# Swapping residues on a minibinder for a sporulation protein

The target is the Stage 0 sporulation protein A homolog from Clostridia.

Target sequence: MYKVAIVDDEPVIVRGLTKMIPWESYNCRVVGTAGDGQEGMKLIREQKPDILISDICMPGIDGLTMIAGMKSEFGHMQITILTGFRDFDYAQQAIRLGVTRFLLKPSKMDELEEAVRVMIENLEKQGITGKEDGADEGVGENALNAEGKPEGEEGKEKAEPSEGKEGEETDSPASCFIVKNALAYIEENYREKLKLSDVADQIYVSQWHLSKLLNKHTGQNFSEILNTIRIEKAKELLKDPSLRIGDIAEEVGFLDVAHFSRVFKKQAGISANEYRNTKLGS

Starting binder: MKDYKYASLFKNEEDADVFQFVVERLTNEGDTEEEQLKKLLKFFEDRGDKKMAEIVRKKLKSL

This is the structural model for those sequences.
């Protein structure tokens, strides 16, 4: 059975969706419900549902960032947004980020059930059966075709998977959105004791997923990105000769002047003091 | 207190919420009360929900 999660802060919606959609007749079961976005994210990570019905207008949640995080980290999860928030541009962005359906409250029963059918069709097209045993047992190896013949028929074109397979892992609209938002958050907060977990929490993804995305997109890990930003800001502060090197290190977020000095020299090729006297001199 | 049209038909909040969910998703703004109740009755009968169907039948008869 496909696993369904429902996230909405209105008890009438959660109770109604749970009880009035004939989930069993769709080969689905509701594995959990949540009343806010944080409980919702916990539910999704713990239960890994195949289908999510969610309202994105919950307190304390940036809805588009949450959608992007979910689609980036749980790319096979089918999402239907059910919201009272009427904004056509917002709906378009949600669809671009990979939302299957965007429904305005109150949606009709036939619209709700149609969304469920479309989500199931998409899961089936992806070879996801909703079974817990070696799901895709007969799918991954594909030893037999529709006629029961072995796939090992030698005359068939067995070209490598299209390049879209690799590009899809790193270039999805959701993943690009997450990387852009992560980099912006680092750029805005580089002065603080900023940890990878702080950035991951802000954009609704696991640290592991964010680390993977940052490396694939930029070729750098979180620490390297943060240090690069801090050193570029330090170069700007070095233009003021009245600022001490140690004070600049602290100002851009380094806790240890010795560490700042090593990073600066590694990235600029010369010490901060040499940089001030040779590259900024006129 | 729930401010649902049919809240008084139910003893508990959960049943009232579920009923209201169906009202909002099955009926149209232009429907008369009789038209609404007939749609609701058909819905609950088709699903085999005897409890909700009986509540709707009683209300429909009281019109």
């Amino acid at each position: 059975m496909y696993k369904v999660a429902i996230v909405d802060d209105e008890p009438v919606i959660v109770r109604g969706l749970t009880k009035m959609i004939p989930w069993e007749s769709y080969n689905c079961r509701v594995v959990g419900t949540a009343g806010d976005g944080q409980e919702g994210m916990k539910l999704i990570r713990e239960q890994k549902p195949d289908i999510l019905i969610s309202d994105i207008c919950m307190p304390g949640i940036d809805g588009l960032t949450m959608i992007a995080g979910m689609k980036s980290e749980f790319g096979h999860m089918q999402i239907t947004i059910l919201t009272g928030f009427r904004d056509f541009d917002y709906a378009q962005q949600a669809i671009r980020l990979g939302v299957t359906r965007f429904l305005l409250k109150p949606s009709k029963m036939d619209e709700l059930e149609e969304a469920v059918r479309v989500m199931i069709e998409n899961l089936e097209k992806q070879g996801i059966t909703g079974k817990e045993d070696g799901a895709d047992e007969g799918v991954g190896e594909n030893a037999l075709n529709a006629e029961g013949k072995p796939e090992g028929e030698e005359g068939k074109e067995k070209a490598e998977p299209s390049e879209g397979k690799e590009g899809e892992e790193t270039d999805s609209p959701a993943s690009c959105f997450i990387v852009k938002n992560a980099l912006a958050y680092i750029e805005e907060n580089y002065r603080e004791k900023l940890k990878l977990s702080d950035v991951a929490d802000q954009i609704y993804v696991s640290q592991w997923h964010l680390s993977k995305l940052l490396n694939k997109h930029t070729g750098q890990n979180f620490s390297e990105i943060l240090n690069t930003i801090r050193i570029e800001k330090a170069k700007e502060l070095l233009k003021d000769p009245s600022l001490r090197i140690g004070d600049i290190a602290e100002e851009v977020g380094f806790l240890d002047v010795a560490h700042f000095s090593r990073v600066f020299k590694k990235q600029a090729g010369i010490s901060a003091n040499e940089y001030r006297n040779t590259k900024l001199g006129s | 207190m729930k401010d649902y049209k049919y809240a008084s038909l139910f003893k508990n909040e959960e049943d009232a919420d579920v009923f209201q969910f169906v009202v909002e998703r099955l009926t149209n703004e232009g429907d008369t009360e009789e038209e609404q109740l007939k749609k609701l009755l058909k819905f609950f009968e088709d699903r085999g929900d005897k409890k909700m169907a009986e509540i709707v039948r009683k209300k429909l008869k009281s019109l």

Every structure and effect on binding here is a computed prediction, a plausible guess rather than a measurement.

## 1. Val22Gly/Arg25Thr/Glu29Pro

Problem: Would Val22Gly/Arg25Thr/Glu29Pro mature the affinity of the starting binder, our reference?

Solution: No, predicted affinity erodes sharply. In the binder's first helix, Val22 rests on target Met20, while Arg25 lies along target Ser107, Lys108 and Met109. The variant has no reliable pose. Shrinking both side chains could matter, as could stiffening the binder's loop with Pro29.

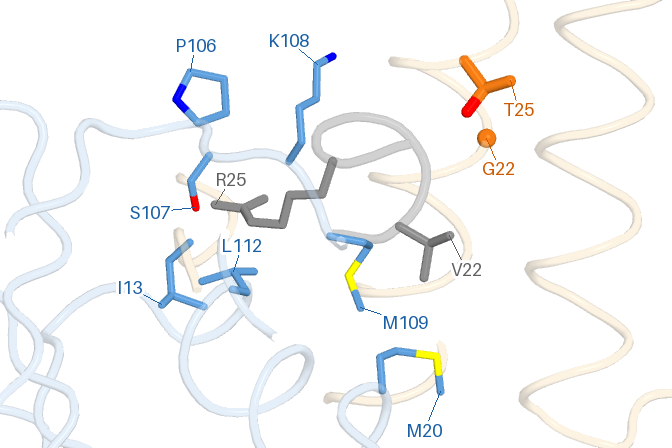
Arg25Thr and Val22Gly overlaid on the reference pose, with old side chains gray, new ones orange and target residues, including Met20 and Met109, blue. Throughout, dashed lines are the polar contacts of just the one model drawn; some don't hold up in repeat predictions, and the text doesn't count them.

## 2. Phe21Leu/Phe44His

Problem: I need a binder at least as good as the reference. Does Phe21Leu/Phe44His clear that bar?

Solution: No, it is predicted to fall far short. Binder Phe21 nestles among target Val12, Ile13, Gly16, Leu17, Met20 and Met109, whereas binder Phe44 only grazes target Met20. The variant cannot be placed confidently. Leucine may underfill that hydrophobic patch, though His44 could share the blame.

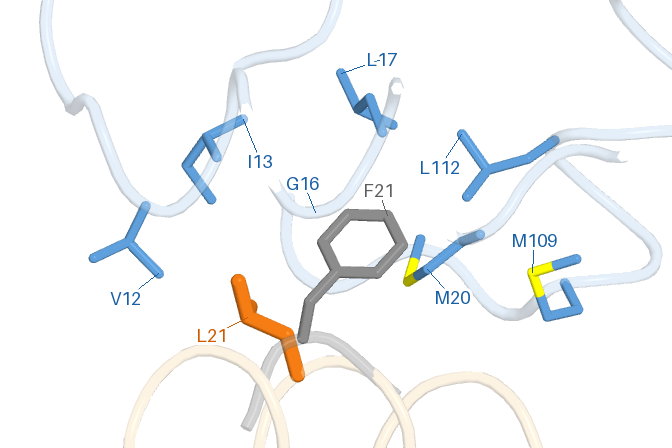
Phe21Leu beside target Ile13, Gly16 and Leu17.

## 3. Asn28Asp/Asp49Leu

Problem: Could Asn28Asp/Asp49Leu cost the binder some grip?

Solution: No, the modelled grip stays about the same. Binder residue 28 trades its hydrogen bond to target Lys108 for a salt bridge, and binder Leu49 newly reaches target Met20. These loop contacts bring no clear net benefit, so the reference stands.

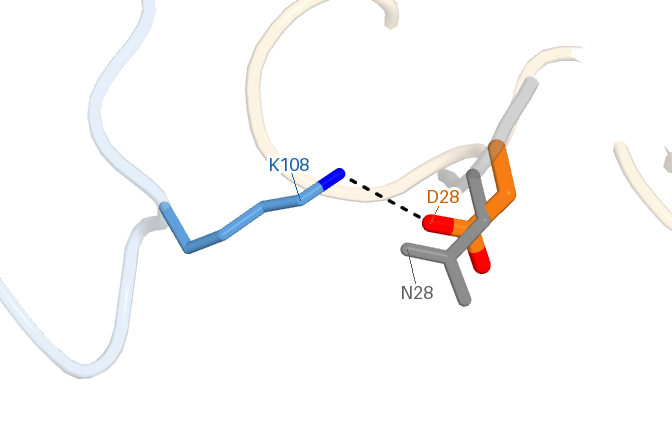
Asn28Asp beside target Lys108.

## 4. Phe21Met

Problem: How would you describe the impact of Phe21Met on binding?

Solution: Strongly negative, by prediction. This swap alone leaves the binder without a convincing pose. Methionine is hydrophobic too, so the target patch around Gly16 probably needs the broad, rigid shape of the ring.

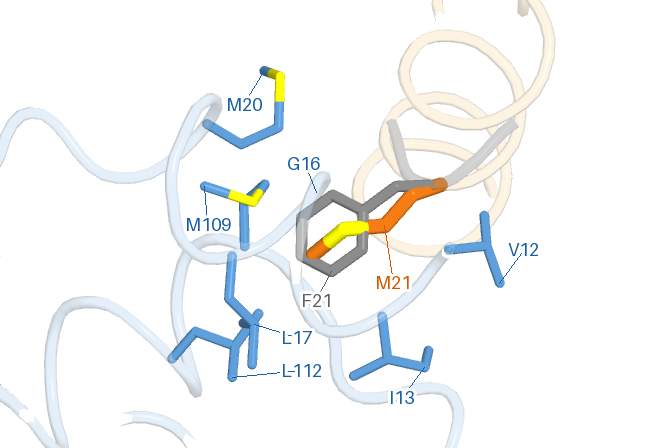
Phe21Met among target Gly16, Met20 and Met109.

## 5. Arg25Lys/Phe43Val

Problem: Would Arg25Lys/Phe43Val count as affinity maturation?

Solution: No, computed affinity drops steeply, and the pose becomes uncertain. Phe43, on the binder's second helix, touches target Met20 and Met109, which valine may be too short to reach. Lysine keeps binder Arg25's charge but may fit differently along target Ser107 to Met109.

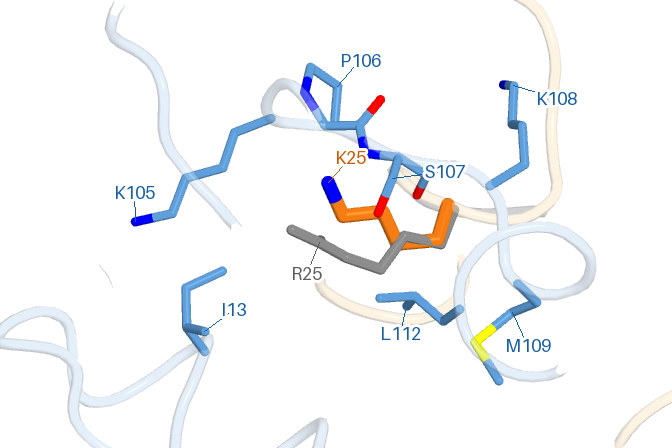
Arg25Lys overlaid on the reference pose, near target Ser107, Lys108 and Met109.

## 6. Glu24Leu/Arg47Asn

Problem: Does Glu24Leu/Arg47Asn at least match the reference?

Solution: No, it is expected to bind far worse. Binder Glu24 only brushes target Pro106 and Lys108, but binder Arg47 hydrogen-bonds to the target backbone at Lys19 and Met20. Asparagine may not span that gap, although no dependable pose exists to confirm this.

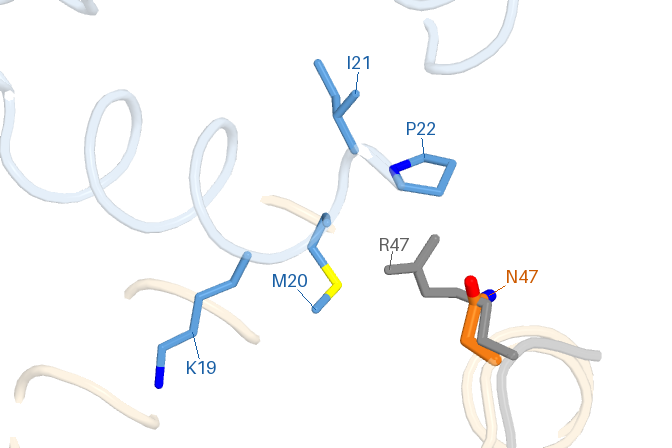
Arg47Asn near target Lys19, Met20 and Pro22.

## 7. Val18Ile/Arg25Tyr/Phe43Tyr

Problem: Might Val18Ile/Arg25Tyr/Phe43Tyr loosen the binder's hold?

Solution: Yes, the predicted hold loosens greatly. Binder Val18 sits against target Arg15, Lys19 and Met20, and the other two positions meet target Met109. Added bulk or a poorly placed hydroxyl might explain why no clear pose emerges.

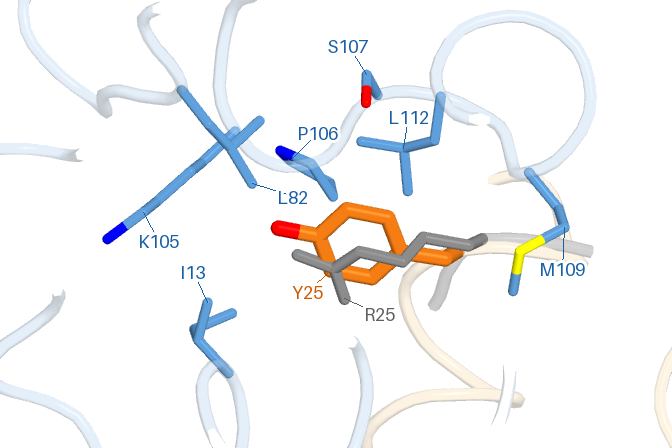
Arg25Tyr near target Ile13, Pro106 and Met109.

## 8. Glu24Leu/Arg25Thr/Thr32Ser

Problem: What impact does Glu24Leu/Arg25Thr/Thr32Ser have on binding?

Solution: Positive, the prediction suggests, and this variant becomes the reference. Binder Leu24 now leans on target Pro106, a nonpolar pairing that plausibly helps. Binder Thr25 gives up target Ser107 but keeps Lys108 and Met109, including the backbone-to-backbone hydrogen bond with the latter. Binder Ser32 makes no steady contact. Elsewhere, binder Tyr4 gains target Val12, and binder Asp17 gains target Pro11. No single swap can claim the credit.

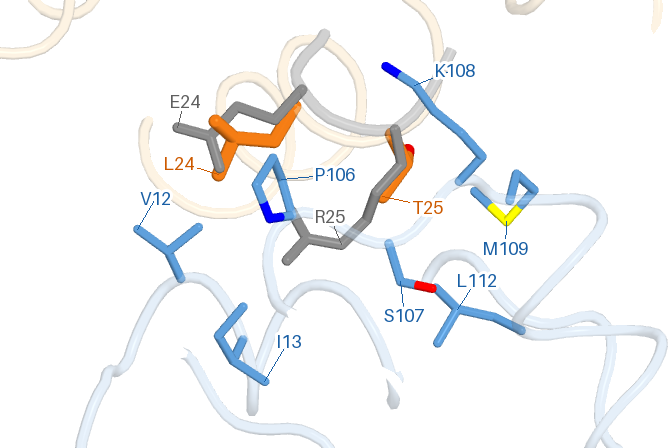
Arg25Thr and Glu24Leu beside target Pro106, Lys108 and Met109.

## 9. Val22Leu/Asp49Leu

Problem: Is Val22Leu/Asp49Leu an affinity-maturing change?

Solution: Yes, predicted affinity rises, and both swaps join the reference. Binder Leu22 touches target Met20 as valine did, while binder Leu49 just skims it. The benefit may be indirect: binder Leu26 now meets target Met109, and binder Arg47 trades its packing against target Met20 for a salt bridge with target Glu113.

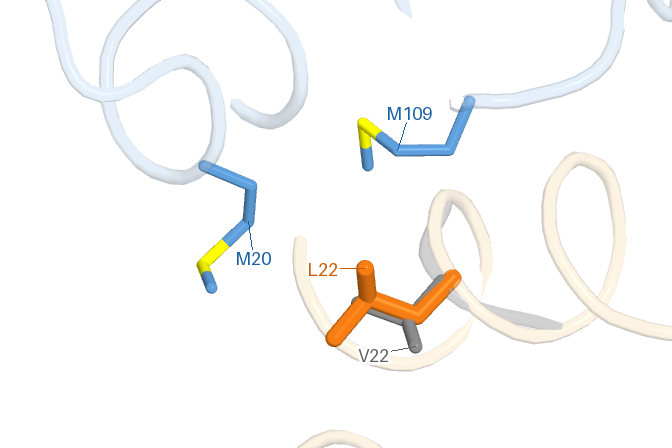
Val22Leu beside target Met20 and Met109.

## 10. Asp17Ser/Leu24Phe/Arg47Gln

Problem: I need to equal or beat the new reference. Does Asp17Ser/Leu24Phe/Arg47Gln manage that?

Solution: No, its computed binding falls far short, with no trustworthy pose. The neutral replacements cannot form the salt bridges from binder Asp17 to target Arg15 and from binder Arg47 to target Glu113. Binder Phe24 might also crowd target Pro106.

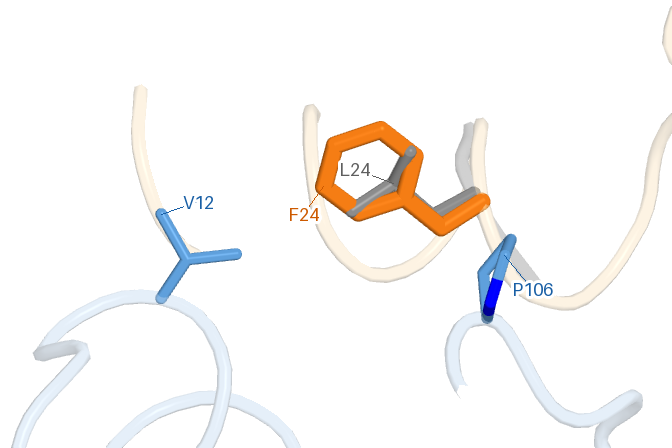
Leu24Phe near target Val12 and Pro106.

## 11. Phe21His/Leu24Asp

Problem: Could Phe21His/Leu24Asp weaken the grip?

Solution: Yes, the modelled grip weakens severely, leaving the pose unresolved. Both swaps bring polar groups to nonpolar surfaces: histidine to the target patch around Ile13 and Leu17, and aspartate to target Pro106. Stripping water from these groups is probably costly.

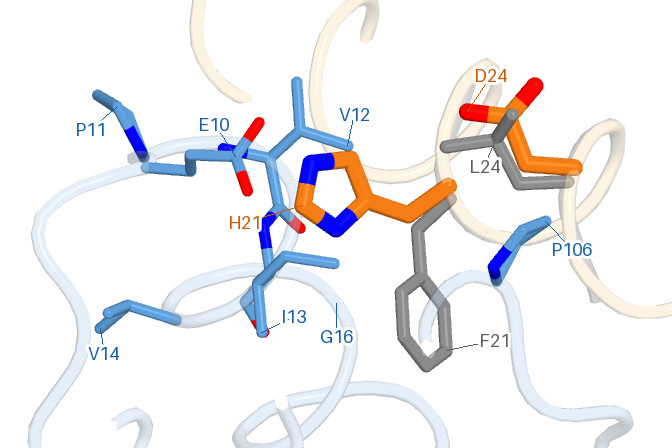
Phe21His and Leu24Asp overlaid on the reference pose, near target Val12, Ile13 and Pro106.

## 12. Leu22Gly

Problem: How would you describe the effect of Leu22Gly?

Solution: Positive, by prediction, so Gly22 enters the reference. Its contact with target Met20 is much fainter than leucine's, and binder Glu14 loses its salt bridge to target Lys19, while binder Phe21 regains target Val12. These contacts don't readily explain the gain, especially as glycine usually destabilizes helices.

Gly22 and Thr25 both appeared in the first variant, so its poor showing may reflect Pro29 or the different surrounding sequence.

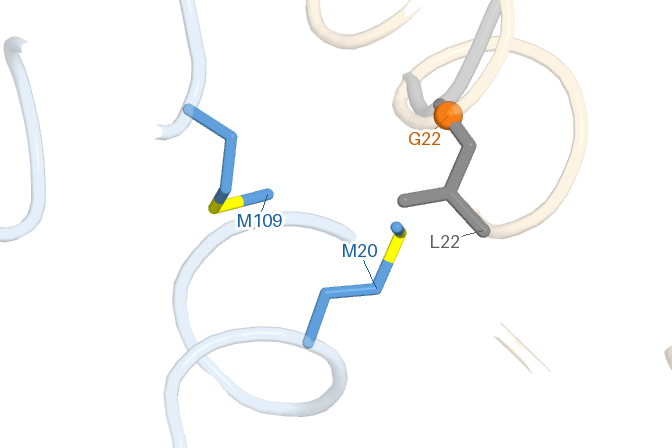
Leu22Gly beside target Met20 and Met109.

## 13. Phe21Met/Thr25Phe/Thr27Asp

Problem: Would Phe21Met/Thr25Phe/Thr27Asp mature affinity?

Solution: No, expected affinity erodes badly, and no firm pose remains. Phe21Met, damaging alone earlier, may be explanation enough. Binder Phe25 could also crowd target Met109, and Asp27 alters a binder loop residue whose backbone hydrogen-bonds to target Lys108.

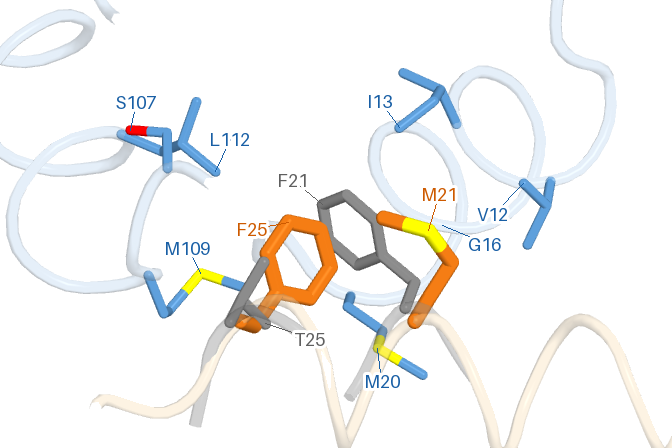
Phe21Met and Thr25Phe among target Ile13, Met20 and Met109.

## 14. Val18Ile/Phe44Tyr/Arg47Glu

Problem: Does Val18Ile/Phe44Tyr/Arg47Glu meet the bar set by the reference?

Solution: No, it is predicted to miss by a wide margin. Binder Arg47 lies against target Pro22 and pairs with target Glu113, which glutamate would likely repel. The other swaps add bulk near target Met20. With three swaps and no reliable pose, the cause stays uncertain.

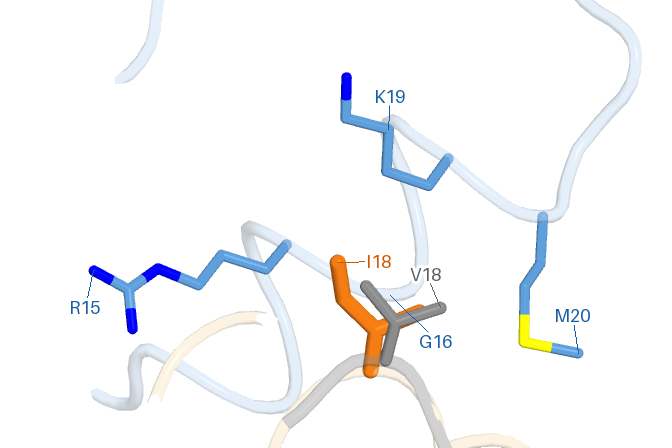
Val18Ile overlaid on the reference pose, near target Arg15, Lys19 and Met20.

## What this target wants

The best design is variant 12, predicted to bind far better than the start. It carries Val22Gly/Glu24Leu/Arg25Thr/Thr32Ser/Asp49Leu.

Final binder: MKDYKYASLFKNEEDADVFQFGVLTLTNEGDSEEEQLKKLLKFFEDRGLKKMAEIVRKKLKSL

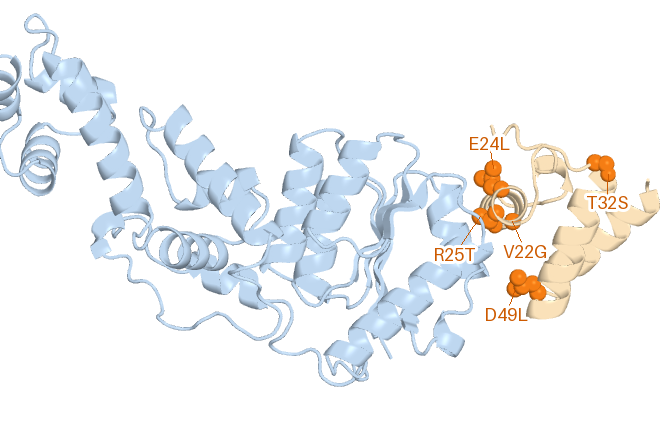
The final complex, with the target pale blue, the binder pale orange and side chains that differ from the start as orange spheres.

Above all, the predictions favor phenylalanine at binder position 21, covering the hydrophobic patch around target Gly16. Binder Val18, Leu26 and Phe43 extend that nonpolar cover over target Met20 and Met109. At the edges, they favor complementary charges: binder Asp17 against target Arg15, and binder Arg47 against target Glu113.

Along target Lys108 and Met109, the hydrogen bonds come from the backbone of binder residues 24, 25 and 27. Leucine at 24 and a compact threonine at 25 suit this stretch, and in that setting position 22 needs no side chain.

The clearest thing to avoid is replacing binder Phe21. Variants that remove the charges at 17 or 47, put an aromatic ring at 24 or 25, or alter 18, 43 or 44 also fare poorly in the predictions, though those swaps appear only in combination.